Mutating a minibinder against prolyl-tRNA synthetase

Our target was prolyl-tRNA synthetase from Bacteroidota.

Target sequence: MFLKIDHTIMNDKHQKVFSTLESLGISFQVIYHPPTPSVEDALLYWKDLDAVHCKNLFFRNHKGNKHYLVIFECMQQLNIHDLEQRLKQGKLSFSSPERMEKYLGLSPGSVSPFGLINDKEKHVYVFIDDKLKNAARLSFHPNENTASVSISTTDFIRFLNHMGNSYEFLTLYE

Starting minibinder: MKKKEEEIEKLKKLFYNYYQFFKQIFEYFKNSNKKDQERLFKWFIEWFEEFLKSVKKIIEELKKQ

This is the structural model for those sequences.
Amino acid sequence: MFLKIDHTIMNDKHQKVFSTLESLGISFQVIYHPPTPSVEDALLYWKDLDAVHCKNLFFRNHKGNKHYLVIFECMQQLNIHDLEQRLKQGKLSFSSPERMEKYLGLSPGSVSPFGLINDKEKHVYVFIDDKLKNAARLSFHPNENTASVSISTTDFIRFLNHMGNSYEFLTLYE
Amino acid sequence: MKKKEEEIEKLKKLFYNYYQFFKQIFEYFKNSNKKDQERLFKWFIEWFEEFLKSVKKIIEELKKQ
């Protein structure tokens, strides 16, 4: 009787992120975990990953012709009205699953700045919470939510510069 | 044929993605203030319109099979 061992197919989205970071000379740590649809569930796995864990929201303007990635510490809850005042982009809407796919190549629950690898037109503008500058390391999903990756904050900025998207740091909440 | 199977898989993925999306949105806003709840209603209509547009496109491609 042959014992058949099912091979786990390597996650293509993870591998594309890892290959990109390696090609940029960026050191990273990775942990694997089941899908974690909430921050609460994710924190159980993140205790072994020394980083500030980030939440990533993908917005569009009212017209739908501009898109924004907003990055901040995962325990924060942004007030959307207040965020509109701070970003100065007019009325905001959360982007649909189709827009996540179109502009970042990502599915709901997996939004990540590493999705910028897929943004060939450099269409997405990135807003980053100023407080993240104080972190030694930052954590994100590698474009799919069964793993989490930490990189140094310095290397995160190097990654952004290599992607070529416009970005800025600002105060997103008090 | 194979193209028909591809369109069916797109439809399955579309439904799954919207299910996950709505779960996350409702979780994010479960304790939201009244202003954000009113936004949610307007956004919900917009998302549903986009969803239906995507479903229609897939159905039209299936009809060509």
């Amino acid at each position: 009787m042959f014992l058949k061992i099912d091979h786990t197919i390597m996650n293509d989205k993870h591998q594309k992120v890892f290959s990109t970071l390696e090609s940029l000379g960026i050191s990273f740590q990775v942990i694997y975990h089941p899908p974690t649809p909430s921050v609460e569930d994710a924190l159980l796995y993140w205790k072994d990953l020394d980083a500030v864990h980030c939440k990533n929201l993908f917005f569009r303007n009212h017209k739908g012709n501009k898109h924004y990635l907003v990055i901040f510490e995962c325990m924060q809850q942004l007030n959307i009205h207040d965020l509109e005042q701070r970003l100065k982009q007019g009325k905001l809407s959360f982007s649909s699953p189709e827009r996540m796919e179109k502009y970042l190549g990502l599915s709901p629950g997996s939004v990540s700045p590493f999705g910028l690898i897929n943004d060939k037109e450099k269409h997405v503008y990135v807003f980053i919470d100023d407080k993240l500058k104080n972190a030694a390391r930052l954590s994100f999903h590698p474009n799919e939510n069964t793993a989490s990756v930490s990189i140094s904050t310095t290397d995160f900025i190097r990654f952004l510069n290599h992607m070529g998207n416009s970005y800025e740091f600002l105060t997103l909440y008090e | 044929m194979k193209k028909k199977e591809e369109e069916i898989e797109k439809l399955k993925k579309l439904f799954y993605n919207y299910y996950q999306f709505f779960k996350q949105i409702f979780e994010y806003f479960k304790n939201s203030n009244k202003k954000d709840q009113e936004r949610l209603f307007k956004w919900f209509i917009e998302w549903f319109e986009e969803f239906l547009k995507s479903v229609k496109k897939i159905i039209e491609e299936l009809k060509k099979q």

Every structure and outcome here was computed, and none was checked by experiment.

Variant 1. Against the starting design, R39E lost heavily on predicted affinity. The arginine, on binder helix 2, had rested against target I80 and formed a salt bridge with target E84. Reversing its charge may have removed an anchor this design needed, but the variant could not be placed reliably on the target.

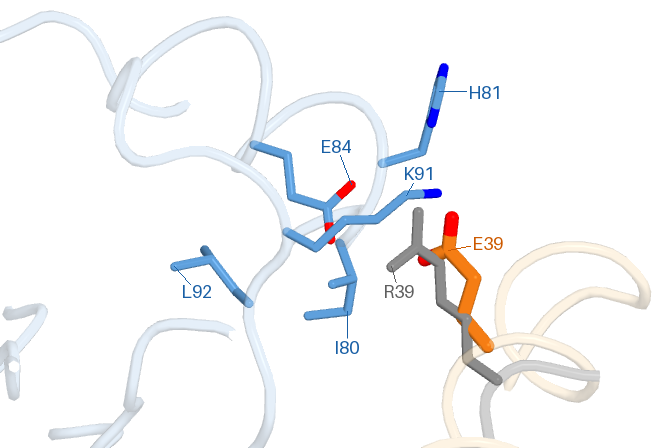
R39E overlaid on the earlier pose, with the old side chain gray, the new one orange, and target residues including I80, E84 and K91 blue. Dashes in these pictures mark polar contacts in a single prediction; the text counts only contacts that most of the models share.

Variant 2. For Y18F+F21Y+F29Y+E46Q, the prediction was strongly unfavorable. The mutations removed the hydroxyl that bonded to target E98, added hydroxyls to rings facing target P97 and F94, and neutralized the partner of target R60. No dependable pose emerged, and no single mutation could be blamed.

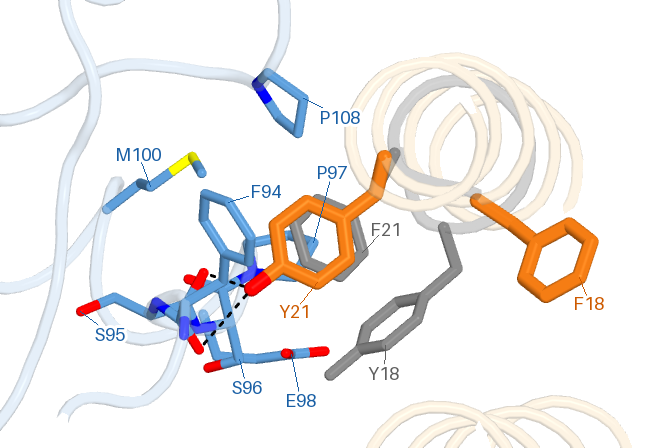
F21Y and Y18F beside target F94, P97, E98 and P108.

Variant 3. The computed binding call for L14G+Q20F+F21L+Y28F was a large loss. The binder shifted, with F20 reaching target P37 and F28 reaching target F59 and I80. However, L21 lacked the old ring's contacts with target S95 and M100, and binder Y18 let go of target E98. Glycine may also have loosened helix 1.

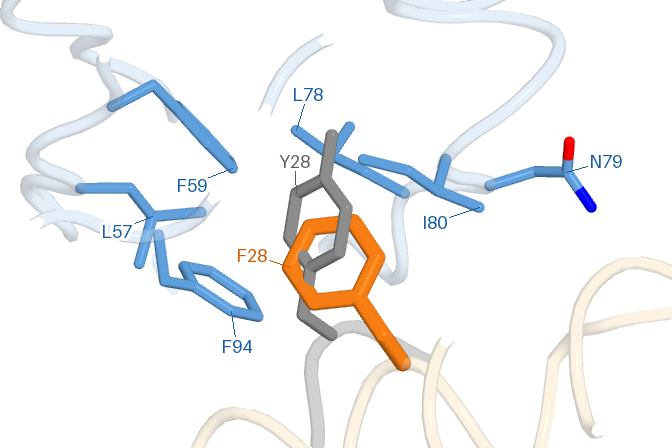
Y28F near target L57, F59, I80 and F94, with the old binder overlaid on the new pose.

Variant 4. Next came Q24M, and predicted binding held. This helix 1 glutamine had touched target P108 and hydrogen-bonded to the backbone of target G109, whereas methionine only grazed target M100. Those glutamine contacts seemed dispensable, but the starting design stayed in place.

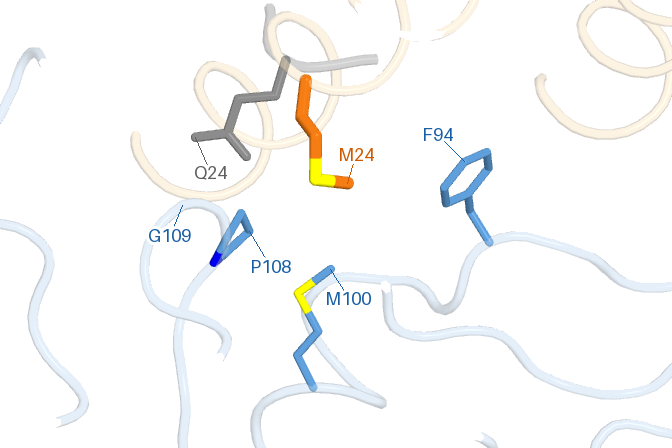
Q24M with target M100, P108 and G109.

Variant 5. Against the best design so far, W43Q won on predicted affinity. The helix 2 tryptophan had lain against target I80, S93 and F94. Glutamine kept the contact and hydrogen bond with target S93, while binder L40 settled onto target F94. A slimmer polar side chain may have suited this strand and left room for the leucine. W43Q was carried forward.

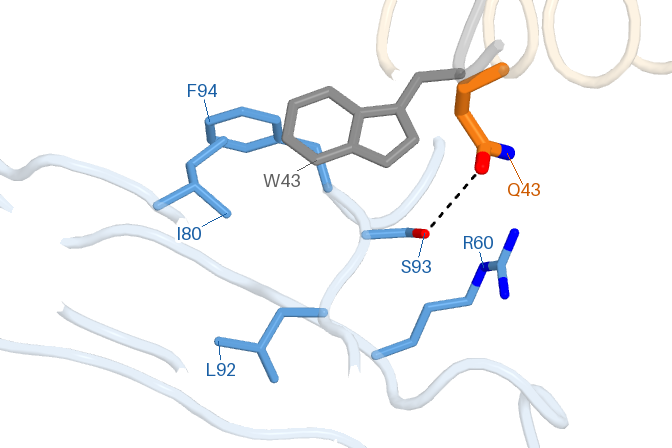
W43Q beside target I80, S93 and F94.

Variant 6. N31G had essentially no predicted effect. Neither asparagine nor glycine made lasting contact with the target from this helix 1 position, which probably explained the tie. Binder D36 gained a hydrogen bond to the backbone of target I80, but the mutation was not kept.

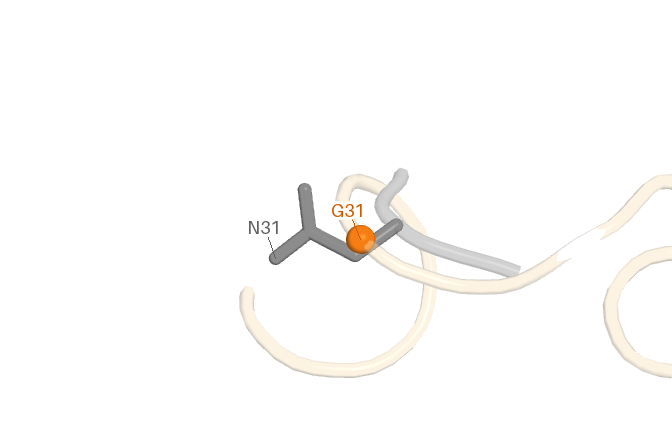
N31G, with no target residue near enough to draw.

Variant 7. The computed binding call for Y28F was no change. Without its hydroxyl, this helix 1 ring traded target L57 for I80 while staying on target F94. The ring apparently mattered more than the hydroxyl, and we continued with tyrosine.

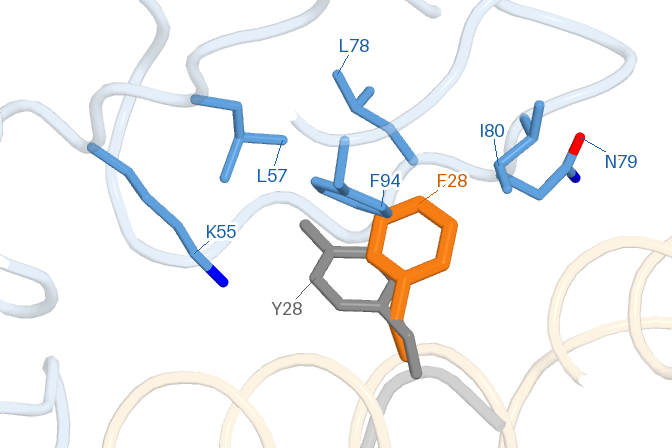
Y28F among target L57, I80 and F94.

Variant 8. Then came R39E on the design carrying Q43, and predicted binding held. Arginine had paired with target E84 and bonded to the backbone of target L92; glutamate instead formed a salt bridge with target K91. With both charges nearby, this design could apparently use either partner. The mutation was not kept, but compare variant 1: its cost depended on the rest of the binder.

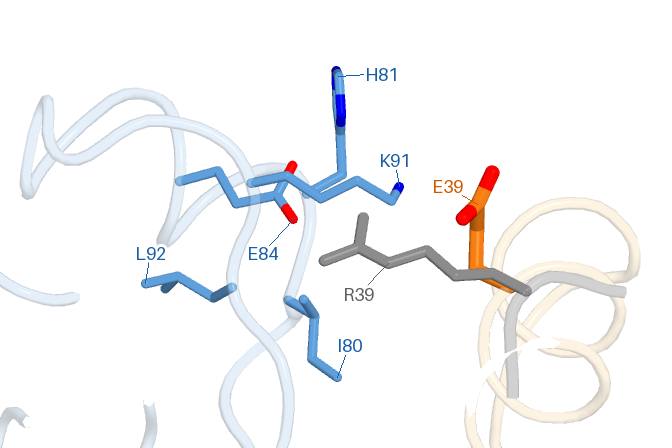
R39E with target E84, K91 and L92.

Variant 9. Against the best design so far, K13N+N17Y+R39H+W47I lost by a wide margin on predicted affinity. In a shifted pose, binder Y17 touched target S107 and P108, and H39 bonded to target L92 and S93. Isoleucine lacked the tryptophan's packing and hydrogen bond with target F94, and binder Y18 left target E98. Those losses plausibly outweighed the gains, though the mutations' effects could not be separated.

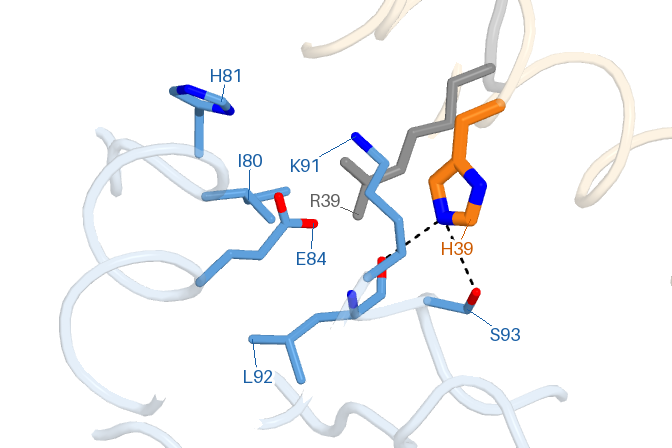
R39H beside target K91, L92 and S93.

Variant 10. I25M was neutral in the prediction. Both side chains reached from helix 1 to target F94, suggesting that either hydrophobic shape would serve. New backbone hydrogen bonds from binder Y28 and N31 to target Q77 brought no clear benefit, and isoleucine stayed.

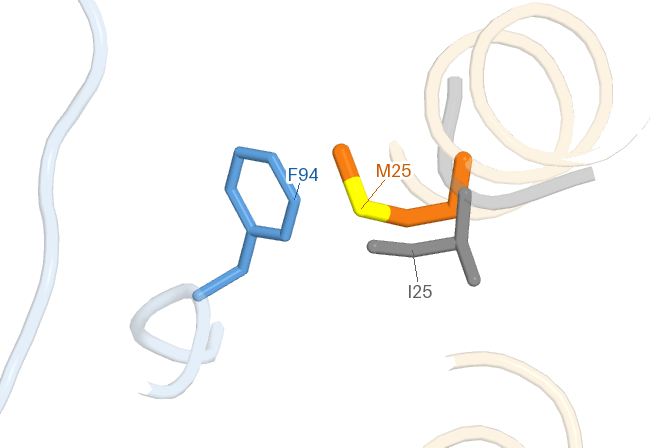
I25M beside target F94.

Variant 11. The computed binding call for F21L was a large loss. The helix 1 phenylalanine had spread across target F94, S95, S96, P97, M100 and P108, and leucine retained only P97. Binder Y18 and I25 lost packing too. A broad, flat ring seemed necessary to fill this site and seat its neighbors.

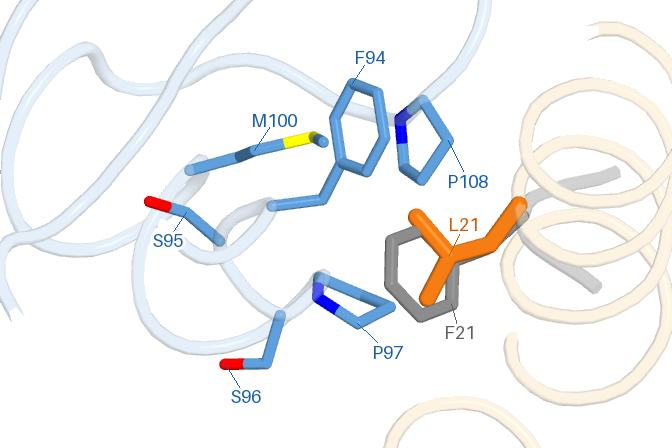
F21L among target F94, P97, M100 and P108.

Variant 12. With Y16D+Y18K+Y28R+D36Q, predicted binding worsened sharply. Flexible, charged chains replaced the rings that had covered target P97 and E98 from position 18, and target L57 and F94 from position 28. The aspartate that bonded to target H81 went too. Lost aromatic packing was a plausible cause, but the pose was too uncertain to tell.

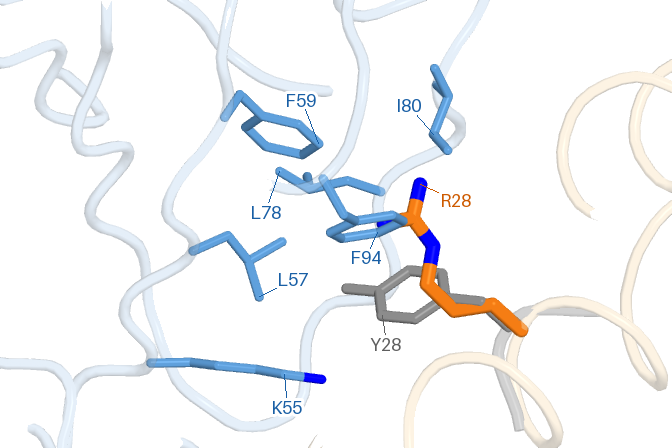
Y28R overlaid on the earlier pose, near target K55, L57 and F94.

Variant 13. Against the best design so far, W47L lost on predicted affinity. Leucine still touched target S96 from helix 2, but gave up the packing on target F94 and the hydrogen bond to its backbone. Binder Q43 switched its bond from target S93 to that backbone, apparently without making up for the large indole ring.

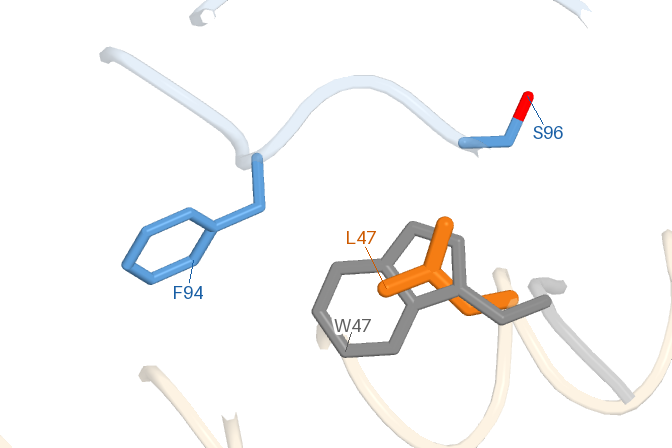
W47L with target F94 and S96.

Variant 14. S54H had no appreciable predicted effect. The helix 2 serine had hydrogen-bonded to target E98, which histidine merely brushed. Binder Y18 also lost that glutamate, and binder W47 lost its bond to the target backbone. The contacts did not explain the tie, and serine was retained.

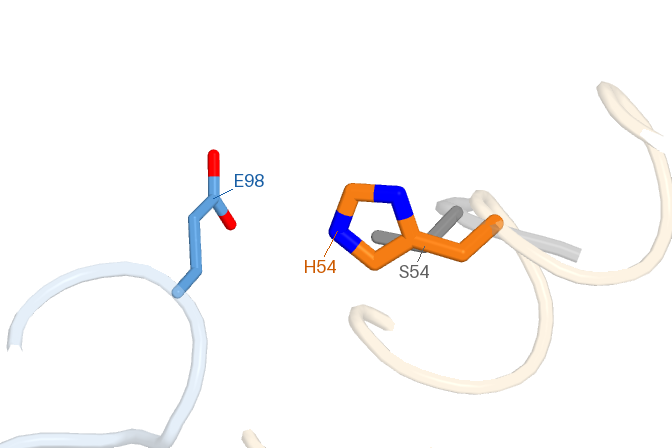
S54H beside target E98.

Variant 15. The computed binding call for N17D+Y28F+K35E+R39E was a gain. On helix 1, D17 stayed against target P108, F28 contacted target Q77, I80 and F94, and the unchanged K13 picked up target E101 and S107. On helix 2, E35 added a hydrogen bond to target H81, and E39 paired with target K91 in place of E84. Y28F and R39E had each tied on this background, so the benefit may have come from the other mutations or from the combination. All four were carried forward.

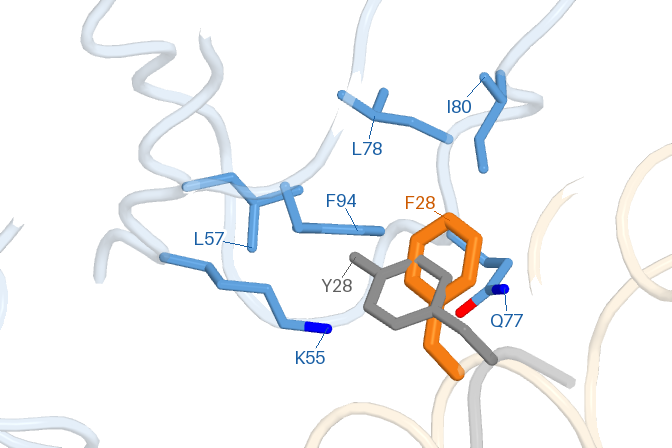
Y28F among target Q77, I80 and F94.

Variant 16. With K13E+Q24N+E39P+E46D, predicted binding fell steeply. Binder positions 13, 39 and 46 lost their salt bridges to target E101, K91 and R60, respectively, and position 24 lost its bond to the backbone of target P37. Charge reversal, shortened side chains and a proline within helix 2 could each have contributed.

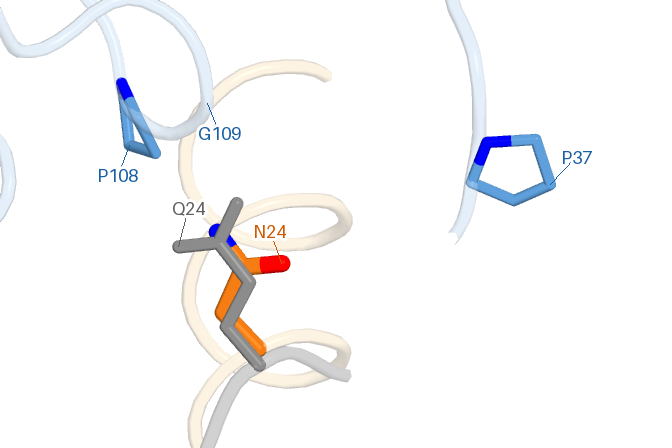
Q24N with target P37, P108 and G109.

Variant 17. Against the best design so far, F21L lost heavily on predicted affinity. Of the ring's broad footprint, leucine kept only target F94, while binder K13 and Y18 parted from target E101 and E98. As in variant 11, being hydrophobic did not seem enough here.

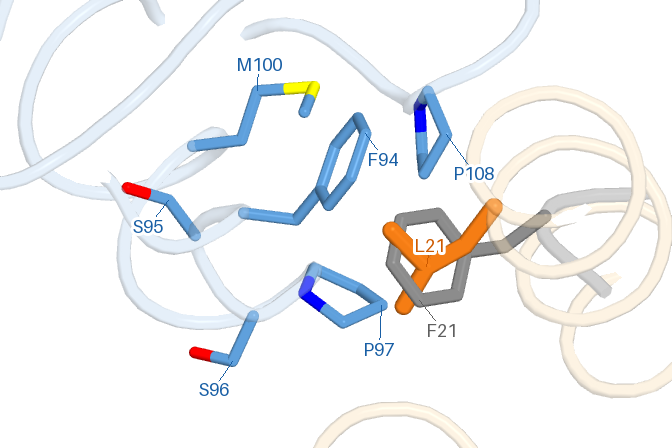
F21L beside target F94, P97, M100 and P108.

Variant 18. I25M left predicted binding about the same. Methionine took over the isoleucine's contact with target F94, while binder F21 slipped off that residue. The longer, more flexible chain offered no apparent advantage and was not kept.

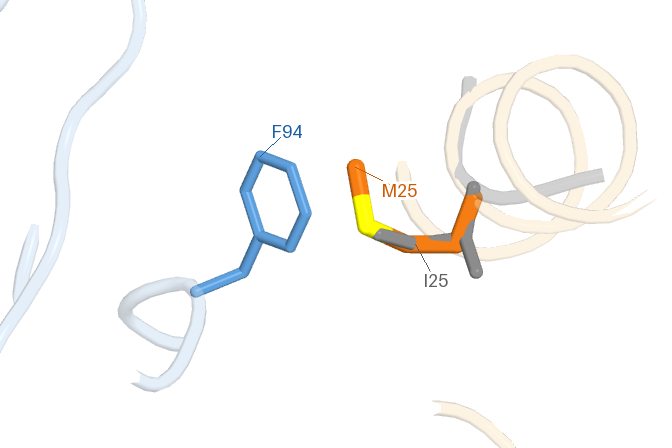
I25M next to target F94.

The best design overall was variant 15, carrying N17D+Y28F+K35E+R39E+W43Q. It was predicted to bind better than the start, with a confidently modelled interface.

Final sequence: MKKKEEEIEKLKKLFYDYYQFFKQIFEFFKNSNKEDQEELFKQFIEWFEEFLKSVKKIIEELKKQ

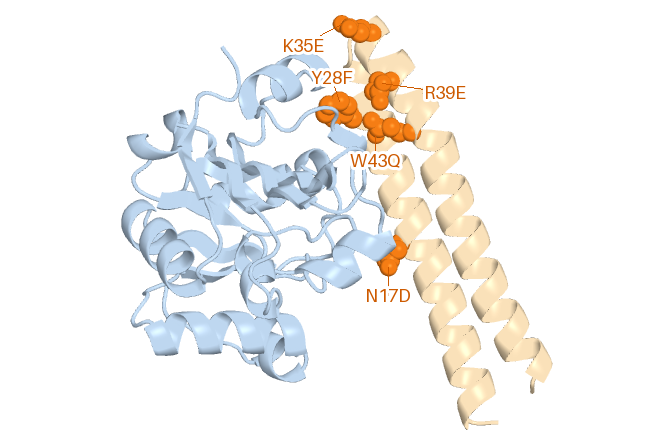
The final complex, with the target pale blue, the binder pale orange, and side chains that differ from the start as orange spheres.

So what did this target want from a binder? Above all, the predictions favored aromatic side chains around target F94: phenylalanine at binder position 21, extending to target P97, M100 and P108, and tryptophan at 47, which also bonded to the target backbone. Nearby they were more tolerant, accepting isoleucine or methionine at binder position 25 and tyrosine or phenylalanine at 28. At 43 they preferred glutamine to tryptophan, with binder L40 packing alongside.

Around that core, the favored design placed K13 by target E101, Y18 by target P97 and E98, E35 by target H81, E39 by target K91, and E46 by target R60, although none of these pairings was shown to help alone. The predictions argued against leucine at binder positions 21 or 47, and against glutamate at 39 while W43 remained. On the weaker evidence of combined mutations, they also discouraged replacing interface rings with charged chains, putting proline in a helix, and breaking several salt bridges at once.